# Substitutions in a minibinder against a Dietzia SnoaL-like domain-containing protein

Target, a SnoaL-like domain-containing protein from Dietzia: MKFEMPGNCGNSPRMQTVAEFARAWGEADSEFFGEWFSGEPEWAVLPGEASTSDVMNNLRGDIEELQILDVVTHGKFGSVDGTARTKSGDRLHFAHFLVFTSAAKSGKIASIRSYLVGA

Starting minibinder: GVRKPTAEEGDIAESLIEKFNPGKPSDAKDIVKYLEENPEAFRYFNLYLVYYFAKLEGYPPDDIEVVRR

This is the structural model for those sequences.
Amino acid sequence: MKFEMPGNCGNSPRMQTVAEFARAWGEADSEFFGEWFSGEPEWAVLPGEASTSDVMNNLRGDIEELQILDVVTHGKFGSVDGTARTKSGDRLHFAHFLVFTSAAKSGKIASIRSYLVGA
Amino acid sequence: GVRKPTAEEGDIAESLIEKFNPGKPSDAKDIVKYLEENPEAFRYFNLYLVYYFAKLEGYPPDDIEVVRR
Repeated sequence: MKFEMPGNCGNSPRMQTVAEFARAWGEADSEFFGEWFSGEPEWAVLPGEASTSDVMNNLRGDIEELQILDVVTHGKFGSVDGTARTKSGDRLHFAHFLVFTSAAKSGKIASIRSYLVGA
Repeated sequence: GVRKPTAEEGDIAESLIEKFNPGKPSDAKDIVKYLEENPEAFRYFNLYLVYYFAKLEGYPPDDIEVVRR
């Protein structure tokens, strides 16, 4: 997967983690999820009604290119948006809103709210 | 780099709050439809989410940080 992010996230550990979540989502990187999830996080892909278990079982492995456009953080909150292109050529816009267990850089991901908008 | 949101960015985010409640699950379909029809709004949607939930928990909005491409 080709991955691009804004070059100036480097001094914010929370922004780096939030950007890495987007990469891990696009690559279905279970090692990242094992490291950064607080046990069993609540993960909703909106407007769907899929359970967290269904979301985890249907992680994207078909993303060819992923570009982060914006990262926003405040304490235990983080959000990332961007665009992706699938191997079949479909384009989508994504947004992931994350709540961490604390504002500390060692805080884990407790919940995820994802919005996917496709062509 | 890392910066605070501009006043214009904050105004755009607040206008989305007036249209949709991101904490209300029944608004999710309307939110996604709006973003489909207004793709530029997607880039402000993250700011809106963080602003809404941070304010709900009493965090000052002037501590929000952004990086935009």

All structures and changes in binding described here were predicted by computation, and none was confirmed experimentally.

## Candidate 1: F42M, F53Y, V67L, R69Q

In the starting binder, helical F42 lay against target H93, F94, A95 and V117, and F53 against target F77 and F97. Binder V67 and R69 made backbone hydrogen bonds with target V71 and L69, respectively.

The combination was predicted to be neutral and was not kept. Y53 added a hydrogen bond to target R113 and L67 reached target G7 and N8, but Q69 lost the backbone pairing. Gains and losses may have cancelled.

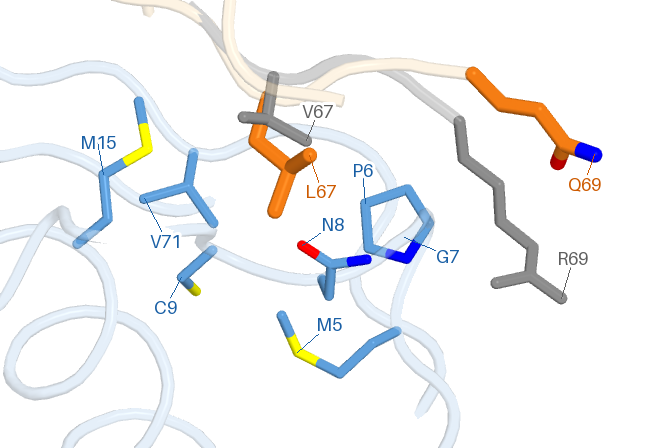
V67L and R69Q near target P6, C9, M15 and V71, with old side chains in gray, new ones in orange and target residues in blue. Each close-up shows one of several predicted models, with close polar atoms joined by dashes; the text follows the consensus of the predictions, so the two can differ.

## Candidate 2: D63E

Binder D63, in a loop, rested against target H74. Lengthening it to glutamate was predicted to be tolerated, without benefit, and the starting design remained the current lead. E63 only grazed target T73 and H74, suggesting that the original contact contributed little.

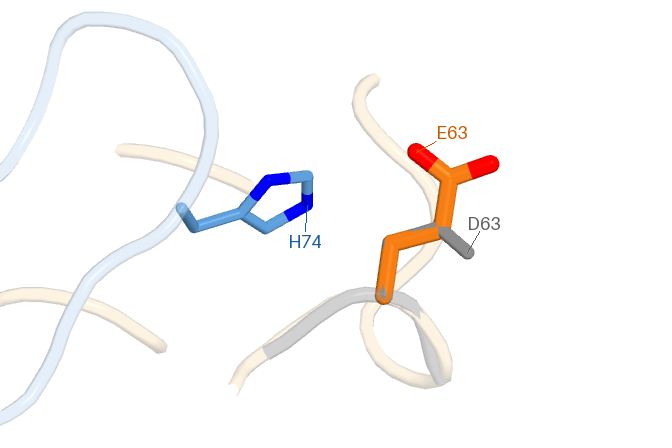
D63E beside target H74.

## Candidate 3: A28G, F42Y, L49V, D63N

Binder A28 touched target L46, and binder L49 met target F97 and Y115. F42 and D63 occupied the sites described above.

Predicted binding was weaker, and the set was discarded. Y42 and N63 kept their predecessors' contacts, but G28 largely withdrew from target L46, V49 lost target Y115, and the salt bridge from binder E57 to target K76 disappeared. Reduced nonpolar contact is a plausible cause, although no substitution was isolated.

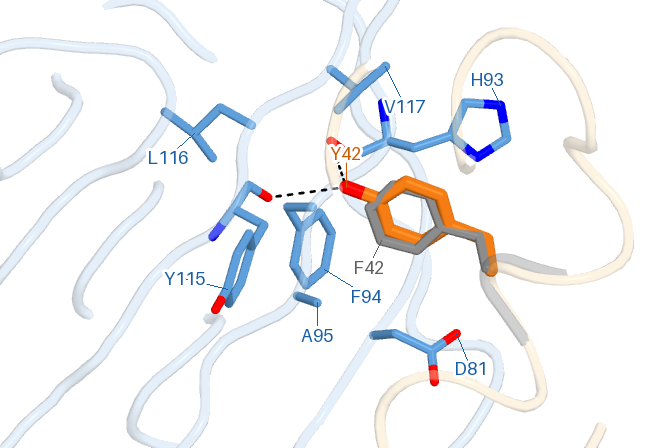
F42Y among target H93, F94, A95 and V117.

## Candidate 4: F45L

Binder F45, on the third helix, contacted target Y115. Leucine gave a predicted gain, and this candidate became the current lead. L45 retained Y115 and also reached target A95, so a smaller, branched side chain may fit this part of the sheet better than a rigid ring.

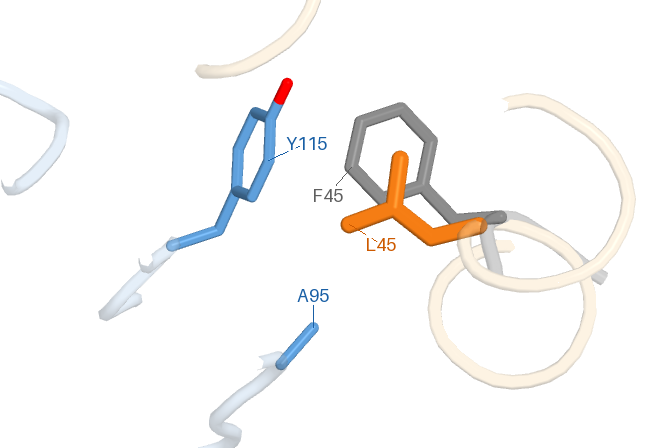
F45L with target A95 and Y115.

## Candidate 5: V32I

In the current lead, V32 on the binder's second helix touched target P47 and Y115. Isoleucine was predicted to be neutral and was not adopted. It extended to target L46 and V117, but the added hydrophobic contact apparently counted for little.

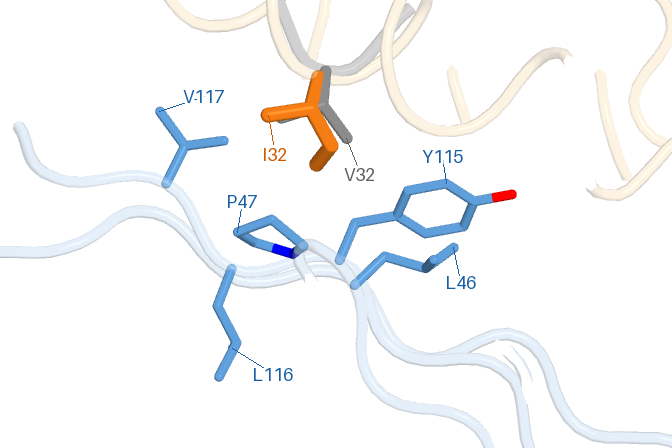
V32I near target L46, P47, Y115 and V117.

## Candidate 6: D63E

D63E was revisited in the F45L background, where binder D63 still lay against target H74. Predicted binding was again essentially unchanged, and aspartate stayed. E63 skimmed target T73 and H74, while binder N46 lost its hydrogen bond to target D81 at no evident cost.

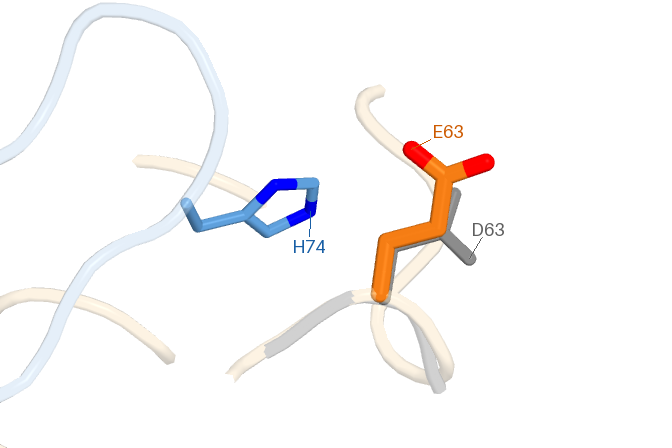
D63E and target H74 in the F45L background.

## Candidate 7: F42S

Binder F42 covered target H93, F94, A95, Y115 and V117. The serine variant was a poorer predicted binder and was dropped. S42 made only marginal contact with target D81 and H93, probably because a short polar side chain cannot bury this largely hydrophobic patch.

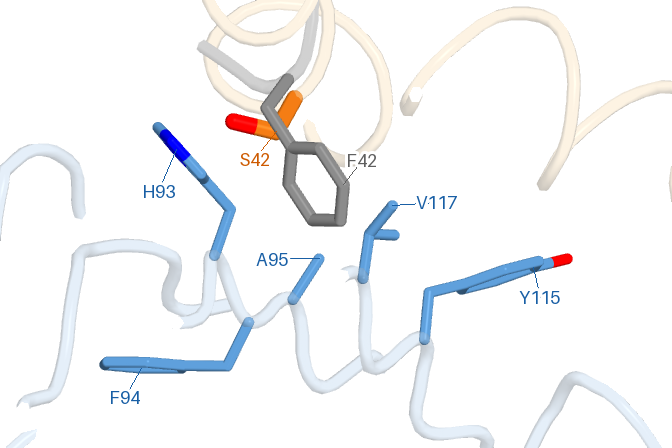
F42S facing target H93, F94, A95, Y115 and V117.

## Candidate 8: I17R

Binder I17, on the first helix, had no persistent contact with the target. Arginine was predicted to be beneficial and joined F45L in the current lead.

R17 did not engage the target either. Elsewhere, binder N46 exchanged its hydrogen bond to target D81 for one to the backbone of target H96, and binder E57 settled against target K76. The contacts do not readily explain the gain, which may have been an indirect effect on the binder's fold.

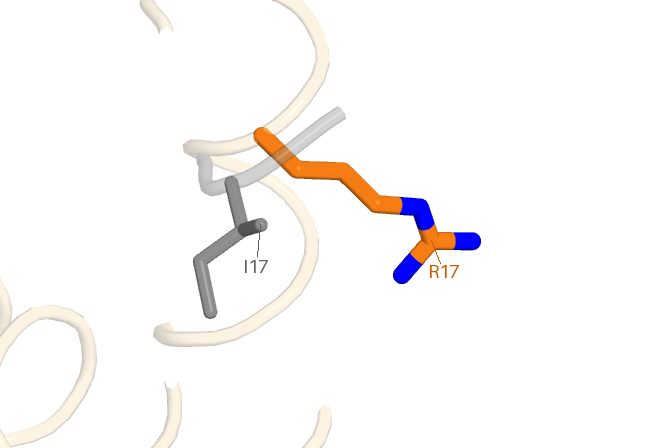
I17R, with no target residue close enough to be drawn.

## Candidate 9: A28G, L49F, F53L, V67H

Binder A28 contacted target L46, and binder L49 contacted target F97. Binder F53 spanned target F77, F97 and R113, while V67 touched target P6 and M15 and paired with V71.

A large predicted loss followed, and the current lead stood. G28 nearly lost target L46, F49 kept F97, and L53 retained only F77. Binder P22 also lost its backbone hydrogen bond to target R113. H67 formed hydrogen bonds to the backbone of target P6 and G7, which evidently did not compensate. Loss of the aromatic ring at position 53 may have mattered, but its effect could not be separated from the others.

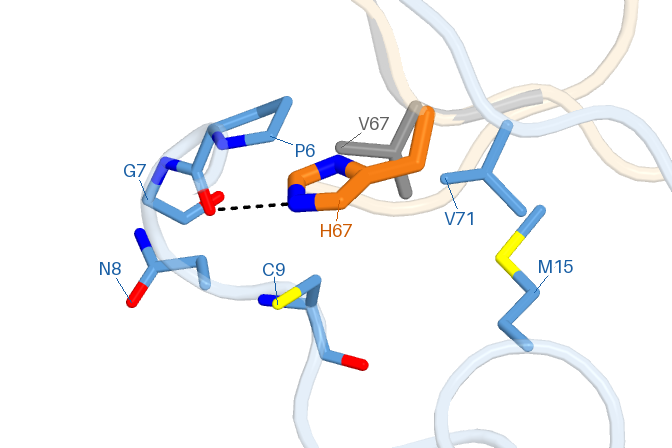
V67H beside target P6, G7, N8, C9, M15 and V71.

## Candidate 10: L47A, Y59D, E65K, R69I

Binder L47 brushed target V72, and Y59 lay against target H74 and F77. Binder E65 and R69 paired through their backbones with target T73 and L69, and R69 also hydrogen-bonded to the backbone of target M5.

Together these substitutions were predicted to be severely damaging and were rejected. The binder could not be placed reliably, so no new contacts could be assigned. A charge beside target F77 or a disturbed strand pairing are possible causes.

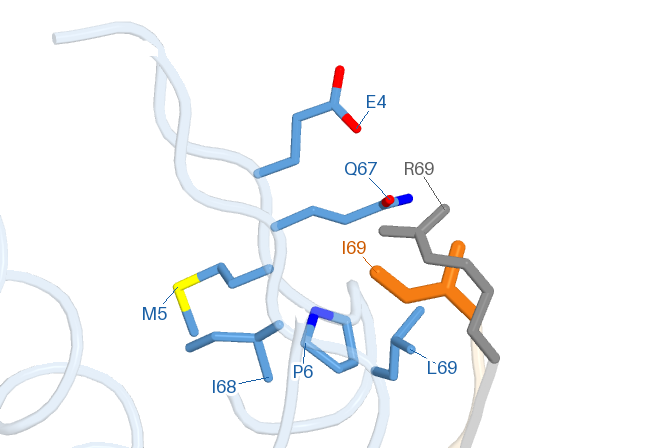
R69I near target M5, P6, Q67 and L69.

## Candidate 11: F42M

Binder F42 still covered the target patch formed by H93, F94, A95, Y115 and V117. Methionine alone was predicted to be tolerated, leaving the current lead unchanged. M42 kept H93, F94 and V117. Taken with F42S, this suggested that the site needs hydrophobic bulk but not necessarily a ring.

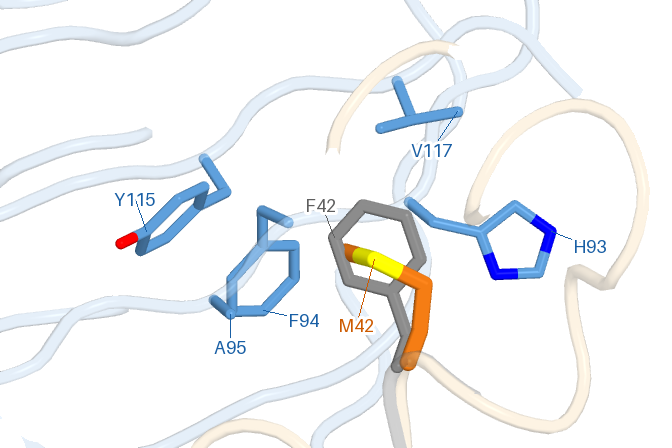
F42M against target H93, F94, A95, Y115 and V117.

## Candidate 12: V2P, F42M, N46V, Y59L

Binder V2 touched target C9 and M15, F42 occupied its usual patch, and Y59 met target H74 and F77. Binder N46 lay against target S79 and hydrogen-bonded to the backbone of target V80 and H96.

This candidate was a better predicted binder, and all four substitutions entered the current lead. P2 kept target M15, M42 added D81, and L59 preserved H74 and F77. V46 gave up the asparagine's hydrogen bonds but contacted target V72, S79, D81 and A95, with its backbone bonded to S79. Nearby, binder V50 gained target F77 and G78. Closer nonpolar packing of the helix may explain the gain. F42M had been neutral alone, but no single substitution could be credited.

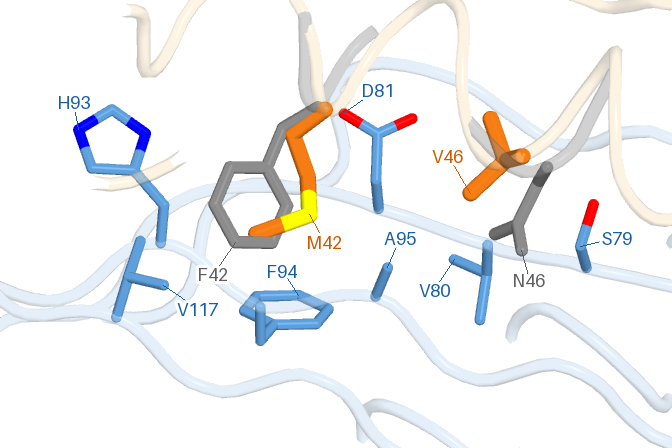
F42M and N46V over target S79, D81, H93, F94, A95 and V117.

## Candidate 13: L47I

Binder L47 made only glancing contact with target V72 and S79. Its isomer left predicted binding about the same and was not retained. I47 likewise just reached V72, consistent with a peripheral position that accepts either shape.

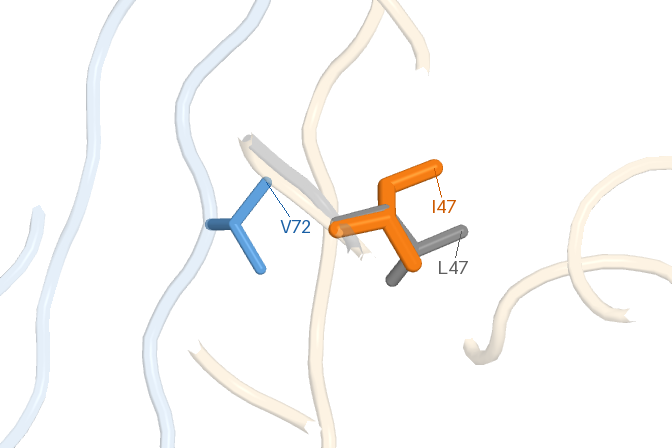
L47I near target V72.

## Candidate 14: Y52S

Binder Y52, on the third helix, made no lasting target contact. Serine was predicted to be deleterious, so tyrosine was kept. S52 also stayed clear of the target, but the backbone hydrogen bond from binder P22 to target R113 was lost. The ring may brace the binder internally and hold that loop in place.

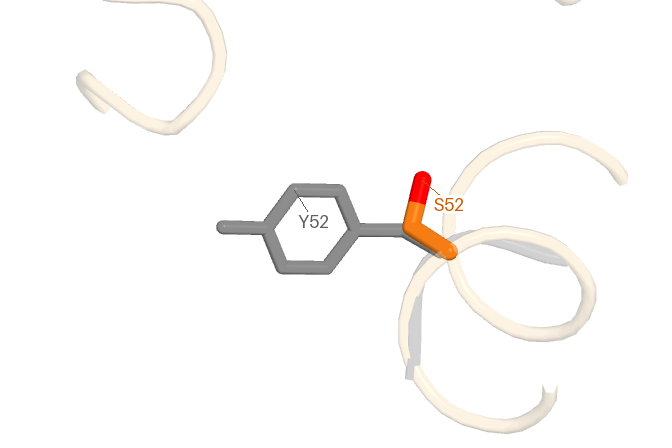
Y52S, with no target residue within drawing range.

## Candidate 15: V32I, L47N, P60L, V66I

Binder V32 touched target P47, and binder L47 skimmed target V72 and S79. The backbone of binder P60 hydrogen-bonded to target H74, and V66 rested on target V72.

Predicted binding was much weaker, and the set was discarded. I32 added target L46 and N47 remained marginal, while L60 lost the hydrogen bond and I66 no longer held target V72. Because V32I had been neutral in an earlier background, the other substitutions were the likelier cause, perhaps by unsettling the binder's loop and strand.

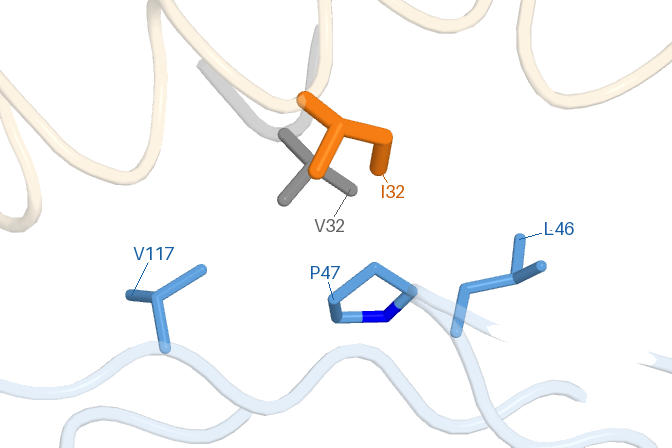
V32I with target L46, P47 and V117.

## Candidate 16: P60D

Binder P60 linked its loop to target H74 through a backbone hydrogen bond. Aspartate was predicted to be neutral and was not carried forward. D60 preserved that bond, suggesting that the loop does not strictly require proline.

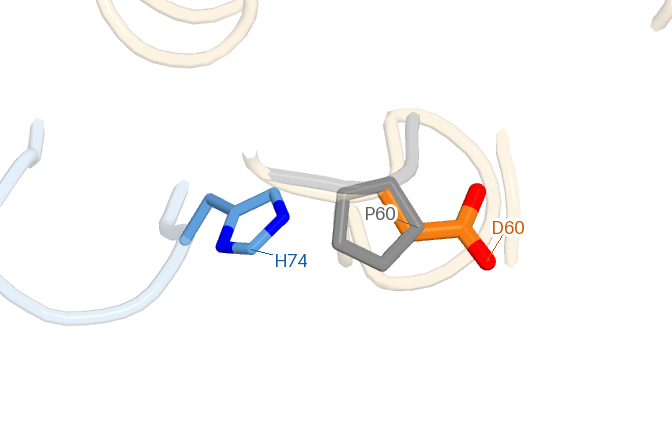
P60D beside target H74.

## Final design and target preferences

The best design overall was candidate 12, which carried V2P, I17R, F42M, F45L, N46V and Y59L and showed a large predicted gain over the start, with a confidently modelled interface.

Final sequence: GPRKPTAEEGDIAESLREKFNPGKPSDAKDIVKYLEENPEAMRYLVLYLVYYFAKLEGLPPDDIEVVRR

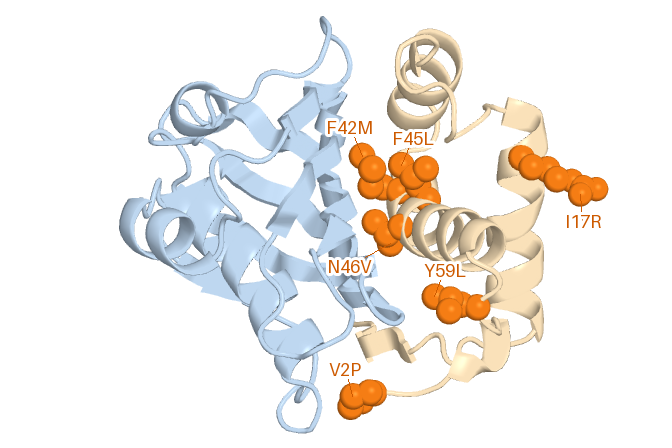
The final complex, with the target in pale blue, the binder in pale orange and side chains that differ from the start as orange spheres.

The predictions favored a hydrophobic helix face laid across the target's sheet. Binder position 42 needed a large nonpolar side chain, phenylalanine or methionine, over target H93, F94 and V117, and leucine was preferred to phenylalanine at position 45, beside target Y115. Binder V46, L49, V50, F53 and L59 completed the surface over target V72, H74, F77 and F97, although their separate contributions were not established.

Polar contacts bordered this surface. Binder E65, V67 and R69 paired through their backbones with target T73, V71 and L69, and the backbones of binder P22 and P60 bonded to target R113 and H74. Salt bridges joined binder R43 and R68 to target D70, and binder E57 to target K76. Away from the interface, the predictions favored arginine over isoleucine at position 17 and tyrosine over serine at 52, while conservative changes at 32, 47 and 63 offered nothing. They argued against serine at position 42, and against combinations that shrank the helix's hydrophobic side chains or disrupted the contacts of the following loop and strand.